# Mutational analysis of a nanobody designed against an archaeal VapC9 protein

## The starting interface

The starting design was a nanobody (VHH) modelled against a loop and a neighbouring helix of an archaeal VapC9 PIN-like domain-containing protein.

Target sequence: MNVVLDANALMMPFEYRLNLDLEIKRVLGNVNILVPSCILGELERLSRKRWEAKAALQLAKKYEMIEVEKLGDNGVLEAAKKLNAYVVTNDRAFARILKKEGIKVISMKQNHLVIEND

Starting nanobody: EVQLVESGGGLVQPGGSLRLSCAASGRTSSITAVGWFRQAPGKGRELVASIAGGSDATYYPDSVEGRFTISRDNAKRMVYLQMNSLRAEDTAVYYCAAKVSRSSGDLADYWGQGTQVTVSS

This is the structural model for those sequences.
Amino acid sequence: MNVVLDANALMMPFEYRLNLDLEIKRVLGNVNILVPSCILGELERLSRKRWEAKAALQLAKKYEMIEVEKLGDNGVLEAAKKLNAYVVTNDRAFARILKKEGIKVISMKQNHLVIEND
Amino acid sequence: EVQLVESGGGLVQPGGSLRLSCAASGRTSSITAVGWFRQAPGKGRELVASIAGGSDATYYPDSVEGRFTISRDNAKRMVYLQMNSLRAEDTAVYYCAAKVSRSSGDLADYWGQGTQVTVSS
Repeated sequence: MNVVLDANALMMPFEYRLNLDLEIKRVLGNVNILVPSCILGELERLSRKRWEAKAALQLAKKYEMIEVEKLGDNGVLEAAKKLNAYVVTNDRAFARILKKEGIKVISMKQNHLVIEND
Repeated sequence: EVQLVESGGGLVQPGGSLRLSCAASGRTSSITAVGWFRQAPGKGRELVASIAGGSDATYYPDSVEGRFTISRDNAKRMVYLQMNSLRAEDTAVYYCAAKVSRSSGDLADYWGQGTQVTVSS
């Protein structure tokens, strides 16, 4: 079982009182956590302005990377389709796109991860 | 309504070690991240370590990675910065800083007074 993280998910441990690894394990159990290559570039850009993004970029290196051709949300979608993965995101517009594409979404509610639509 | 007080700064020889302490008080349960910043004369504040409030996630820039370690003792409401293999370029005022909410544009929500670290050559 695979989980794909976007940039906002990687910043959650530094913006909220949330342990990302423990929450993913709590909702999904034994999983592989992956970061799309486009997200590393996004975090580098954000890290020039925000220390959370600096920290998130270093955290992202802990996880396996998946190479994708597309950028931004489309890169995350590409990764999720390739891996048949859940996506962790708090972006409501992106979550709607993911669900329309048949991809399962995990979001944060009150410092805990929840599986959307269930 | 979070207060931060640093201690442990001082004069040390190159190659030496120091441990800085940051005592947090007030509404510390709202802290989402704690960071150590340093400011050398004529420079801006540089983040040198951070630790998430709800996990073990840490960050270090390349300039200090392998030499500095941030840690937390939740029972004592303390955050520590262990600095090893100190160099002259580590000379700076070191600040403890905390975030309590998501904020764009600001480095931190609360700052300590700073503690001087001097590495004599």

All structures and effects on binding were computed, and none was measured experimentally. Residues are numbered sequentially along each chain, not by an antibody scheme, and all mutations were in the binder.

Target Trp51 lay against binder Ala33, Phe37, Leu47, Ser50 and Lys99, the last of which also formed a salt bridge with target Glu52. Binder Tyr59 rested further along the same helix. The target loop from Pro13 to Asn19 met all three complementarity-determining regions (CDRs), and its Arg17 was hydrogen-bonded to the backbone of binder Ile31 and Gly53.

## CDR3 beside target Glu15

The first candidate, Arg102Lys, replaced a CDR3 arginine that lay against target Glu15. It performed on a par with the starting design in silico and was not kept. The lysine touched target Glu15 and Tyr16, while binder Lys99 lost its packing and salt bridge with target Glu52, changes that may have offset each other.

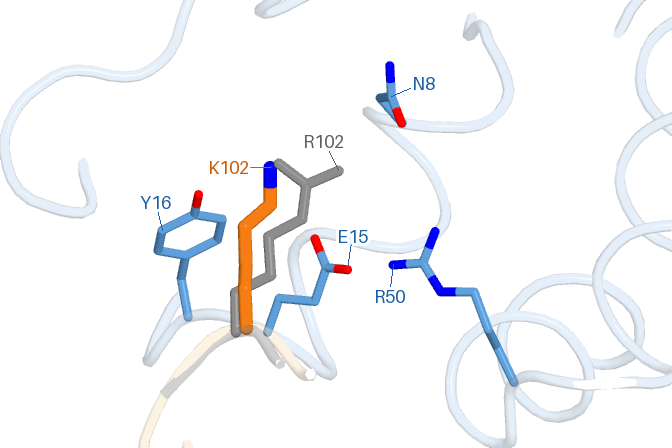
Arg102Lys near target Asn8, Glu15, Tyr16 and Arg50, with the old side chain in gray, the new one in orange and target residues in blue. The close-ups each come from a single predicted structure, whose polar contacts are dashed; the text counts only contacts that most of the models share.

Arg102His exchanged the same arginine for a shorter, largely neutral ring. The computed result was essentially unchanged, so the starting design remained the current lead. The histidine only grazed target Tyr16. Binder Asp106 reached target Lys49, and binder Leu107 lost its backbone hydrogen bond to target Trp51. A positive charge at position 102 appeared dispensable here.

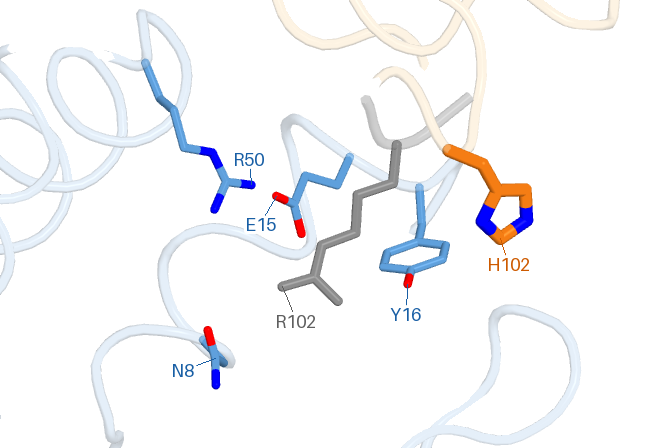
Arg102His with target Asn8, Glu15, Tyr16 and Arg50.

## CDR1 and CDR2 across the loop and helix

Ser29Thr+Ser55Asn altered a CDR1 serine that brushed target Arg17 and a CDR2 serine resting on target Asn19. The pair underperformed the current lead severely in silico. The binder could not be placed reliably, leaving no contacts to explain the loss.

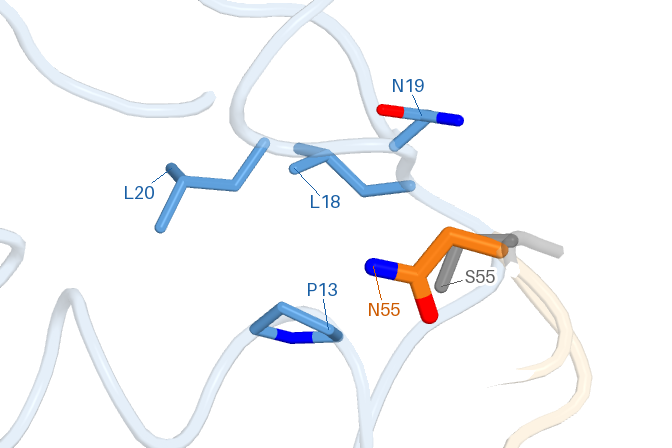
Ser55Asn beside target Pro13, Leu18, Asn19 and Leu20.

In Ser55Ile+Tyr59Trp, the serine on target Asn19 changed along with the tyrosine spanning target Lys54, Ala55 and Gln58. This candidate underperformed by a wide computed margin, and its binding geometry was uncertain. Both candidates so far that enlarged Ser55 had fared badly, although neither isolated that change.

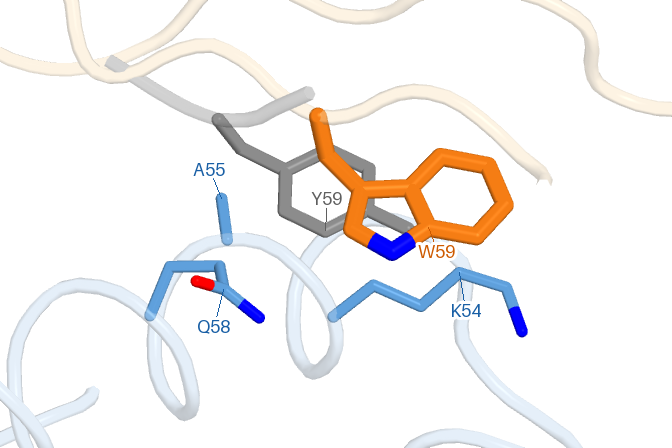
Tyr59Trp with target Lys54, Ala55 and Gln58.

Ile31Phe introduced an aromatic ring at a CDR1 position that engaged target Arg17 through its backbone. In silico, it underperformed the current lead. No dependable model of the complex emerged, but the ring may have disturbed the loop shape that presented this backbone.

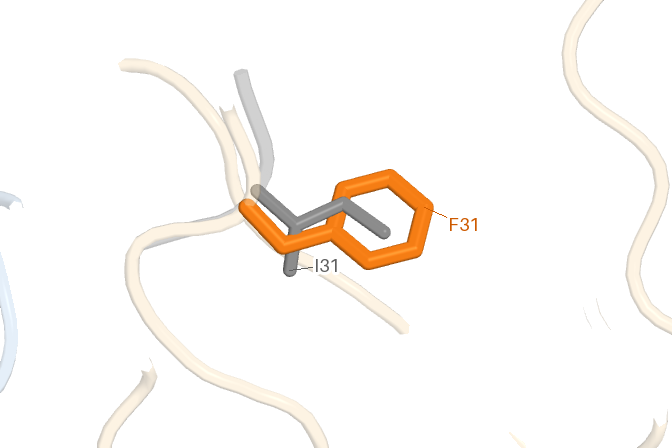
Ile31Phe, with no target residue close enough to be drawn.

Ser29Trp+Thr32Met enlarged two CDR1 residues, the first barely reaching target Arg17 and the second lying against target Glu15 and Tyr16. The candidate underperformed in the calculations. Its placement was unresolved, so crowding by either side chain remained a conjecture.

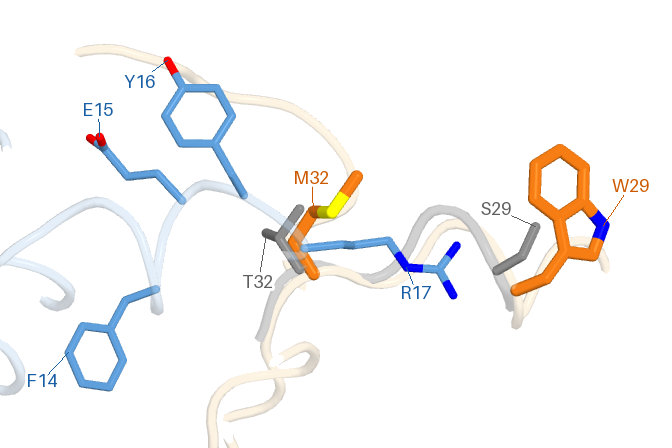
Ser29Trp+Thr32Met alongside target Phe14, Glu15, Tyr16 and Arg17.

Ser50Arg put a long, charged side chain where a CDR2 serine had touched target Trp51. It underperformed heavily in silico and gave no trustworthy binding mode. The snug site around the tryptophan probably lacked both room for arginine and water to solvate its charge.

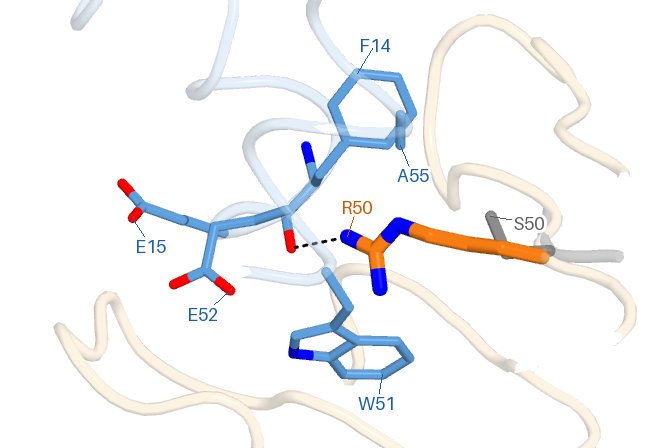
Ser50Arg among target Phe14, Glu15, Trp51, Glu52 and Ala55.

Thr32Ala removed a hydroxyl and a methyl group from the residue facing target Glu15 and Tyr16. This candidate outperformed the starting design in silico and became the current lead. Alanine kept those contacts, while binder Leu47 reached target Lys54 and binder Leu107 reached target Glu15. Target Trp51 now hydrogen-bonded to binder Asp109 instead of the Leu107 backbone. The smaller residue plausibly let the surrounding surfaces settle closer together.

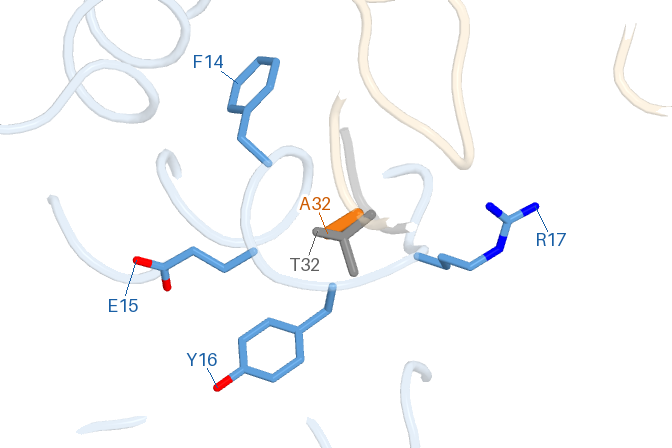
Thr32Ala facing target Phe14, Glu15, Tyr16 and Arg17.

## Binder Leu107 at the target loop

Ser55Thr+Leu107His changed the serine on target Asn19 and the CDR3 leucine on target Glu15. Computationally, the combination underperformed the current lead. The threonine retained the serine's contact, and the histidine lay against target Glu15 and Tyr16, hydrogen-bonding to the Glu15 backbone. These seemingly favourable contacts did not explain the decline.

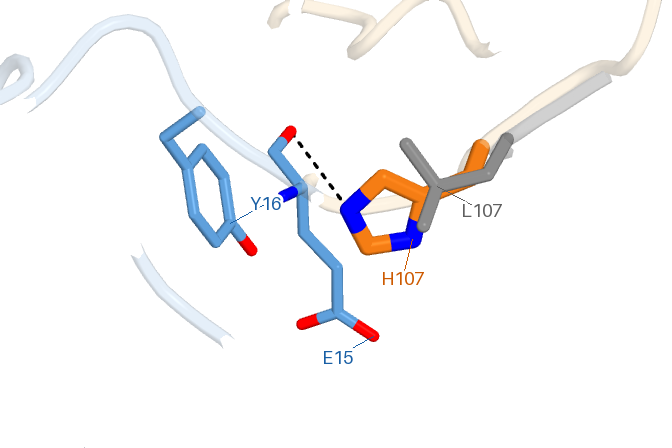
Leu107His next to target Glu15 and Tyr16.

Ile31Ala+Leu107Arg trimmed the residue whose backbone bound target Arg17 and placed a positive charge where leucine met target Glu15. It underperformed in silico. Binder Ala31 preserved the backbone bond, and binder Ser29 gained one to the same target residue. The new Arg107 found no stable partner, suggesting that a nearby glutamate was not enough to secure a salt bridge.

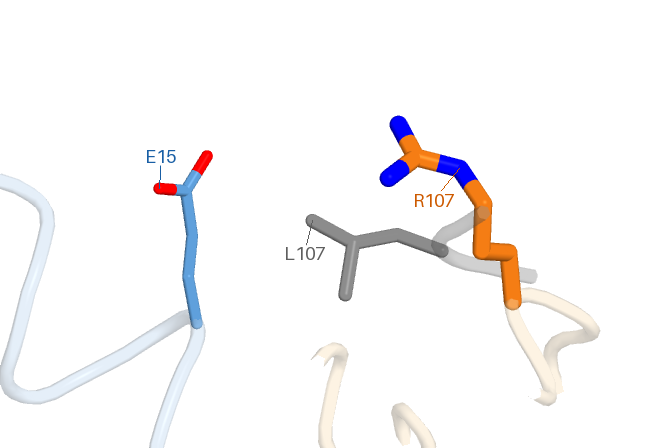
Leu107Arg with target Glu15.

## CDR1 and the surface around target Phe14

Val34Phe+Ala57Val enlarged a CDR1 valine at the fringe of target Trp51 and a CDR2 alanine on target Phe14. The candidate greatly underperformed the current lead in silico. Both positions kept their contacts, and binder Arg102 gained a salt bridge to target Glu15. However, binder Lys99 lost its bridge to target Glu52, and binder Leu47 and Leu107 parted from target Lys54 and Glu15, respectively. Because position 34 usually points into the nanobody core, phenylalanine may have distorted the binding face.

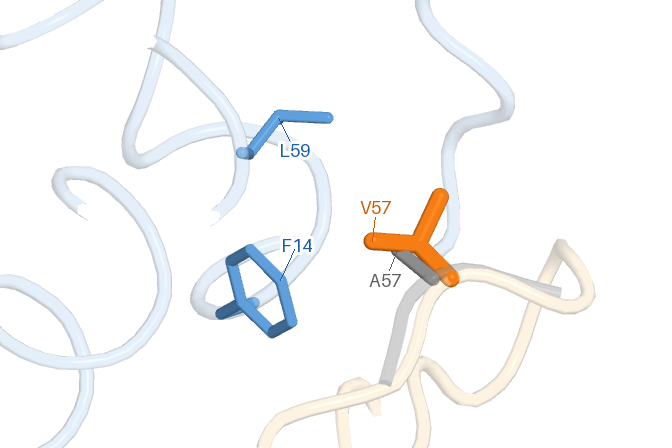
Ala57Val near target Phe14 and Leu59.

Ser29Asp+Ala57Phe made the serine skimming target Arg17 acidic and the alanine on target Phe14 aromatic. It outperformed the current lead by a large computed margin, and both mutations were carried forward. The aspartate still only skimmed its neighbour, whereas the phenylalanine extended from target Phe14 to Gln58 and Leu59. Covering this largely hydrophobic patch between loop and helix was a likely benefit, although attraction between binder Asp29 and target Arg17 could also have contributed.

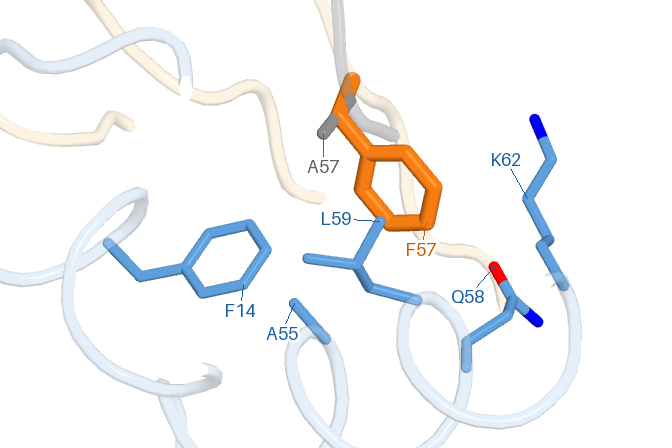
Ala57Phe with target Phe14, Ala55, Gln58, Leu59 and Lys62.

Asp29Ser+Val34Met restored the original serine near target Arg17 and lengthened the valine that marginally contacted target Trp51. In silico it underperformed sharply, and the complex could not be modelled with confidence. Since binder Phe57 was still present, the result suggested that Asp29 mattered, that position 34 resisted enlargement, or both.

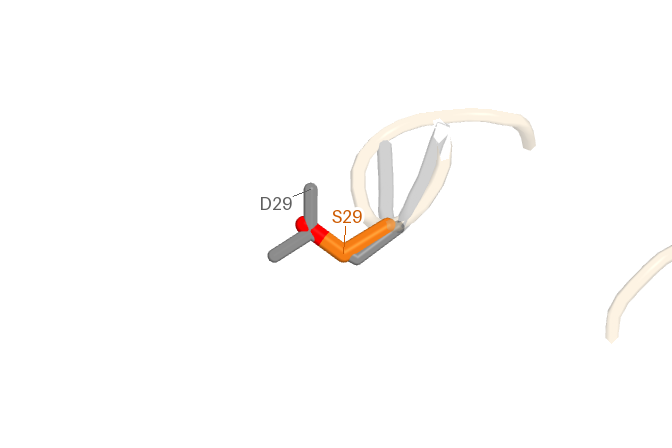
Asp29Ser, with no target residue within drawing distance.

Asp29Leu+Ala32Phe placed hydrophobic groups at the edge of target Arg17 and against target Glu15 and Tyr16. This pair underperformed drastically in the calculations, with no reliable placement. Crowding at position 32 would fit the earlier methionine and alanine results, but the aspartate was lost at the same time.

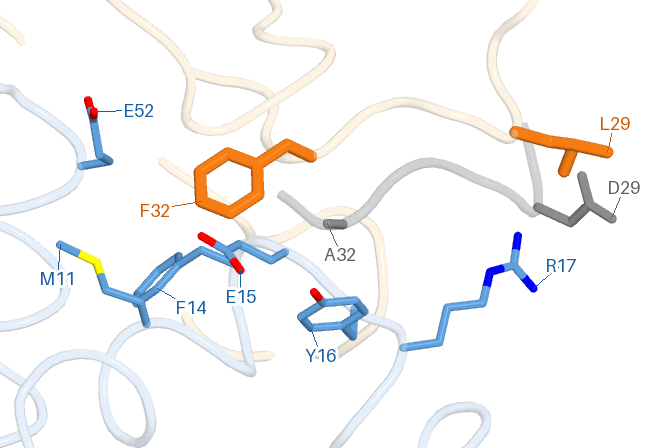
Asp29Leu+Ala32Phe amid target Met11, Phe14, Glu15, Tyr16, Arg17 and Glu52.

Asp29Tyr+Gly35Ala changed residues in glancing contact with target Arg17 and Trp51, respectively. The candidate underperformed the current lead in silico. The tyrosine stayed peripheral, while the alanine's methyl group met the tryptophan. Any benefit from that packing may have been outweighed by losing the negative charge or the glycine's flexibility.

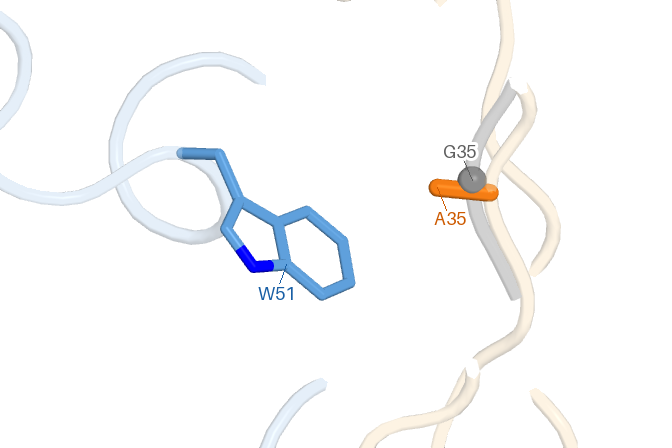
Gly35Ala beside target Trp51.

## The CDR2 and CDR3 flanks

Gly54Val+Leu107Gly added a side chain where CDR2 lightly touched target Arg17, Leu18 and Asn19, and removed the one lying on target Glu15. It outperformed the current lead in silico and replaced it. The valine nestled against target Arg17 and Leu18, although binder Gly53 lost its backbone bond to that arginine. Binder Gly107 made no lasting contact, but Lys99 reached target Glu15, and binder Arg102 gained a main-chain hydrogen bond with that glutamate and contact with target Tyr16. New packing in CDR2, a better-seated CDR3, or both could account for the gain.

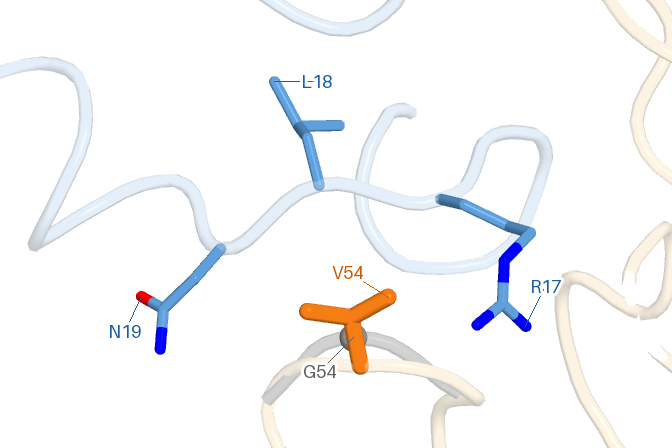
Gly54Val alongside target Arg17, Leu18 and Asn19.

Asp106Glu+Ala108Pro altered two CDR3 residues that had no consistent contact with the target. The candidate underperformed in silico. The glutamate touched target Arg50 and the proline touched target Trp51, but binder Lys99 left target Glu15 and lay near the like-charged Arg50. Binder Ser103 also lost its contact with target Tyr16 and its hydrogen bond to target Asn111. The loop had probably been reshaped at the cost of more useful interactions.

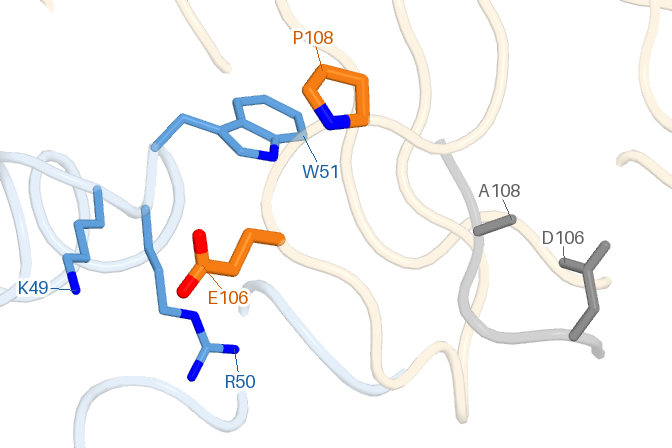
Asp106Glu+Ala108Pro near target Lys49, Arg50 and Trp51, with the previous binder superimposed on the new pose.

## The assembled interface

The best design carried Ser29Asp+Thr32Ala+Gly54Val+Ala57Phe+Leu107Gly. It far outperformed the starting design in silico, and its interface was predicted with confidence.

Final nanobody: EVQLVESGGGLVQPGGSLRLSCAASGRTDSIAAVGWFRQAPGKGRELVASIAGVSDFTYYPDSVEGRFTISRDNAKRMVYLQMNSLRAEDTAVYYCAAKVSRSSGDGADYWGQGTQVTVSS

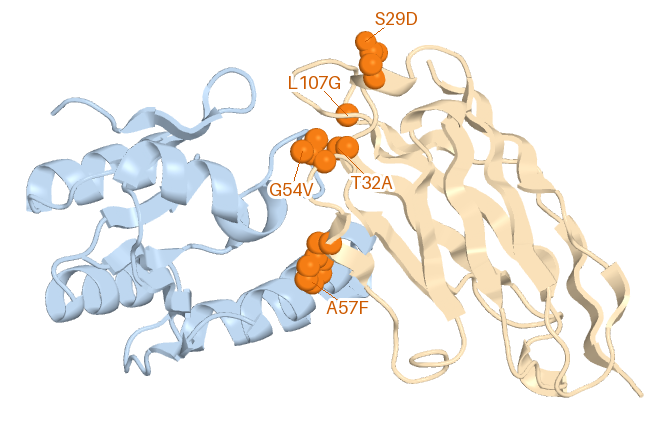
The whole final complex, with the target in pale blue, the binder in pale orange and side chains that differ from the start as orange spheres.

The predictions favoured a binder that enclosed target Trp51 while holding the adjacent loop. Around the tryptophan, this meant small residues at binder positions 33 and 50, hydrophobic Phe37 and Leu47, and a hydrogen bond from Asp109. Binder Lys99 paired with target Glu52, and binder Tyr59 lay along the helix. An aromatic residue at binder position 57 linked target Phe14 to Gln58, Leu59 and Lys62.

Along the loop, the models favoured alanine at binder position 32, the only gain traced to a single mutation. Aspartate at 29, valine at 54 and glycine at 107 were supported, like Phe57, only in pairs. Backbone shape appeared important, since target Arg17 bonded to the main chain of binder Asp29 and Ile31, and target Glu15 to that of binder Arg102.

The predictions argued against arginine at binder position 50 and phenylalanine at 31. Less directly, they disfavoured larger residues at 32, 34 or 55, replacement of Asp29, and histidine or arginine at 107. A new contact alone was a poor guide to predicted binding, particularly when established contacts were lost elsewhere.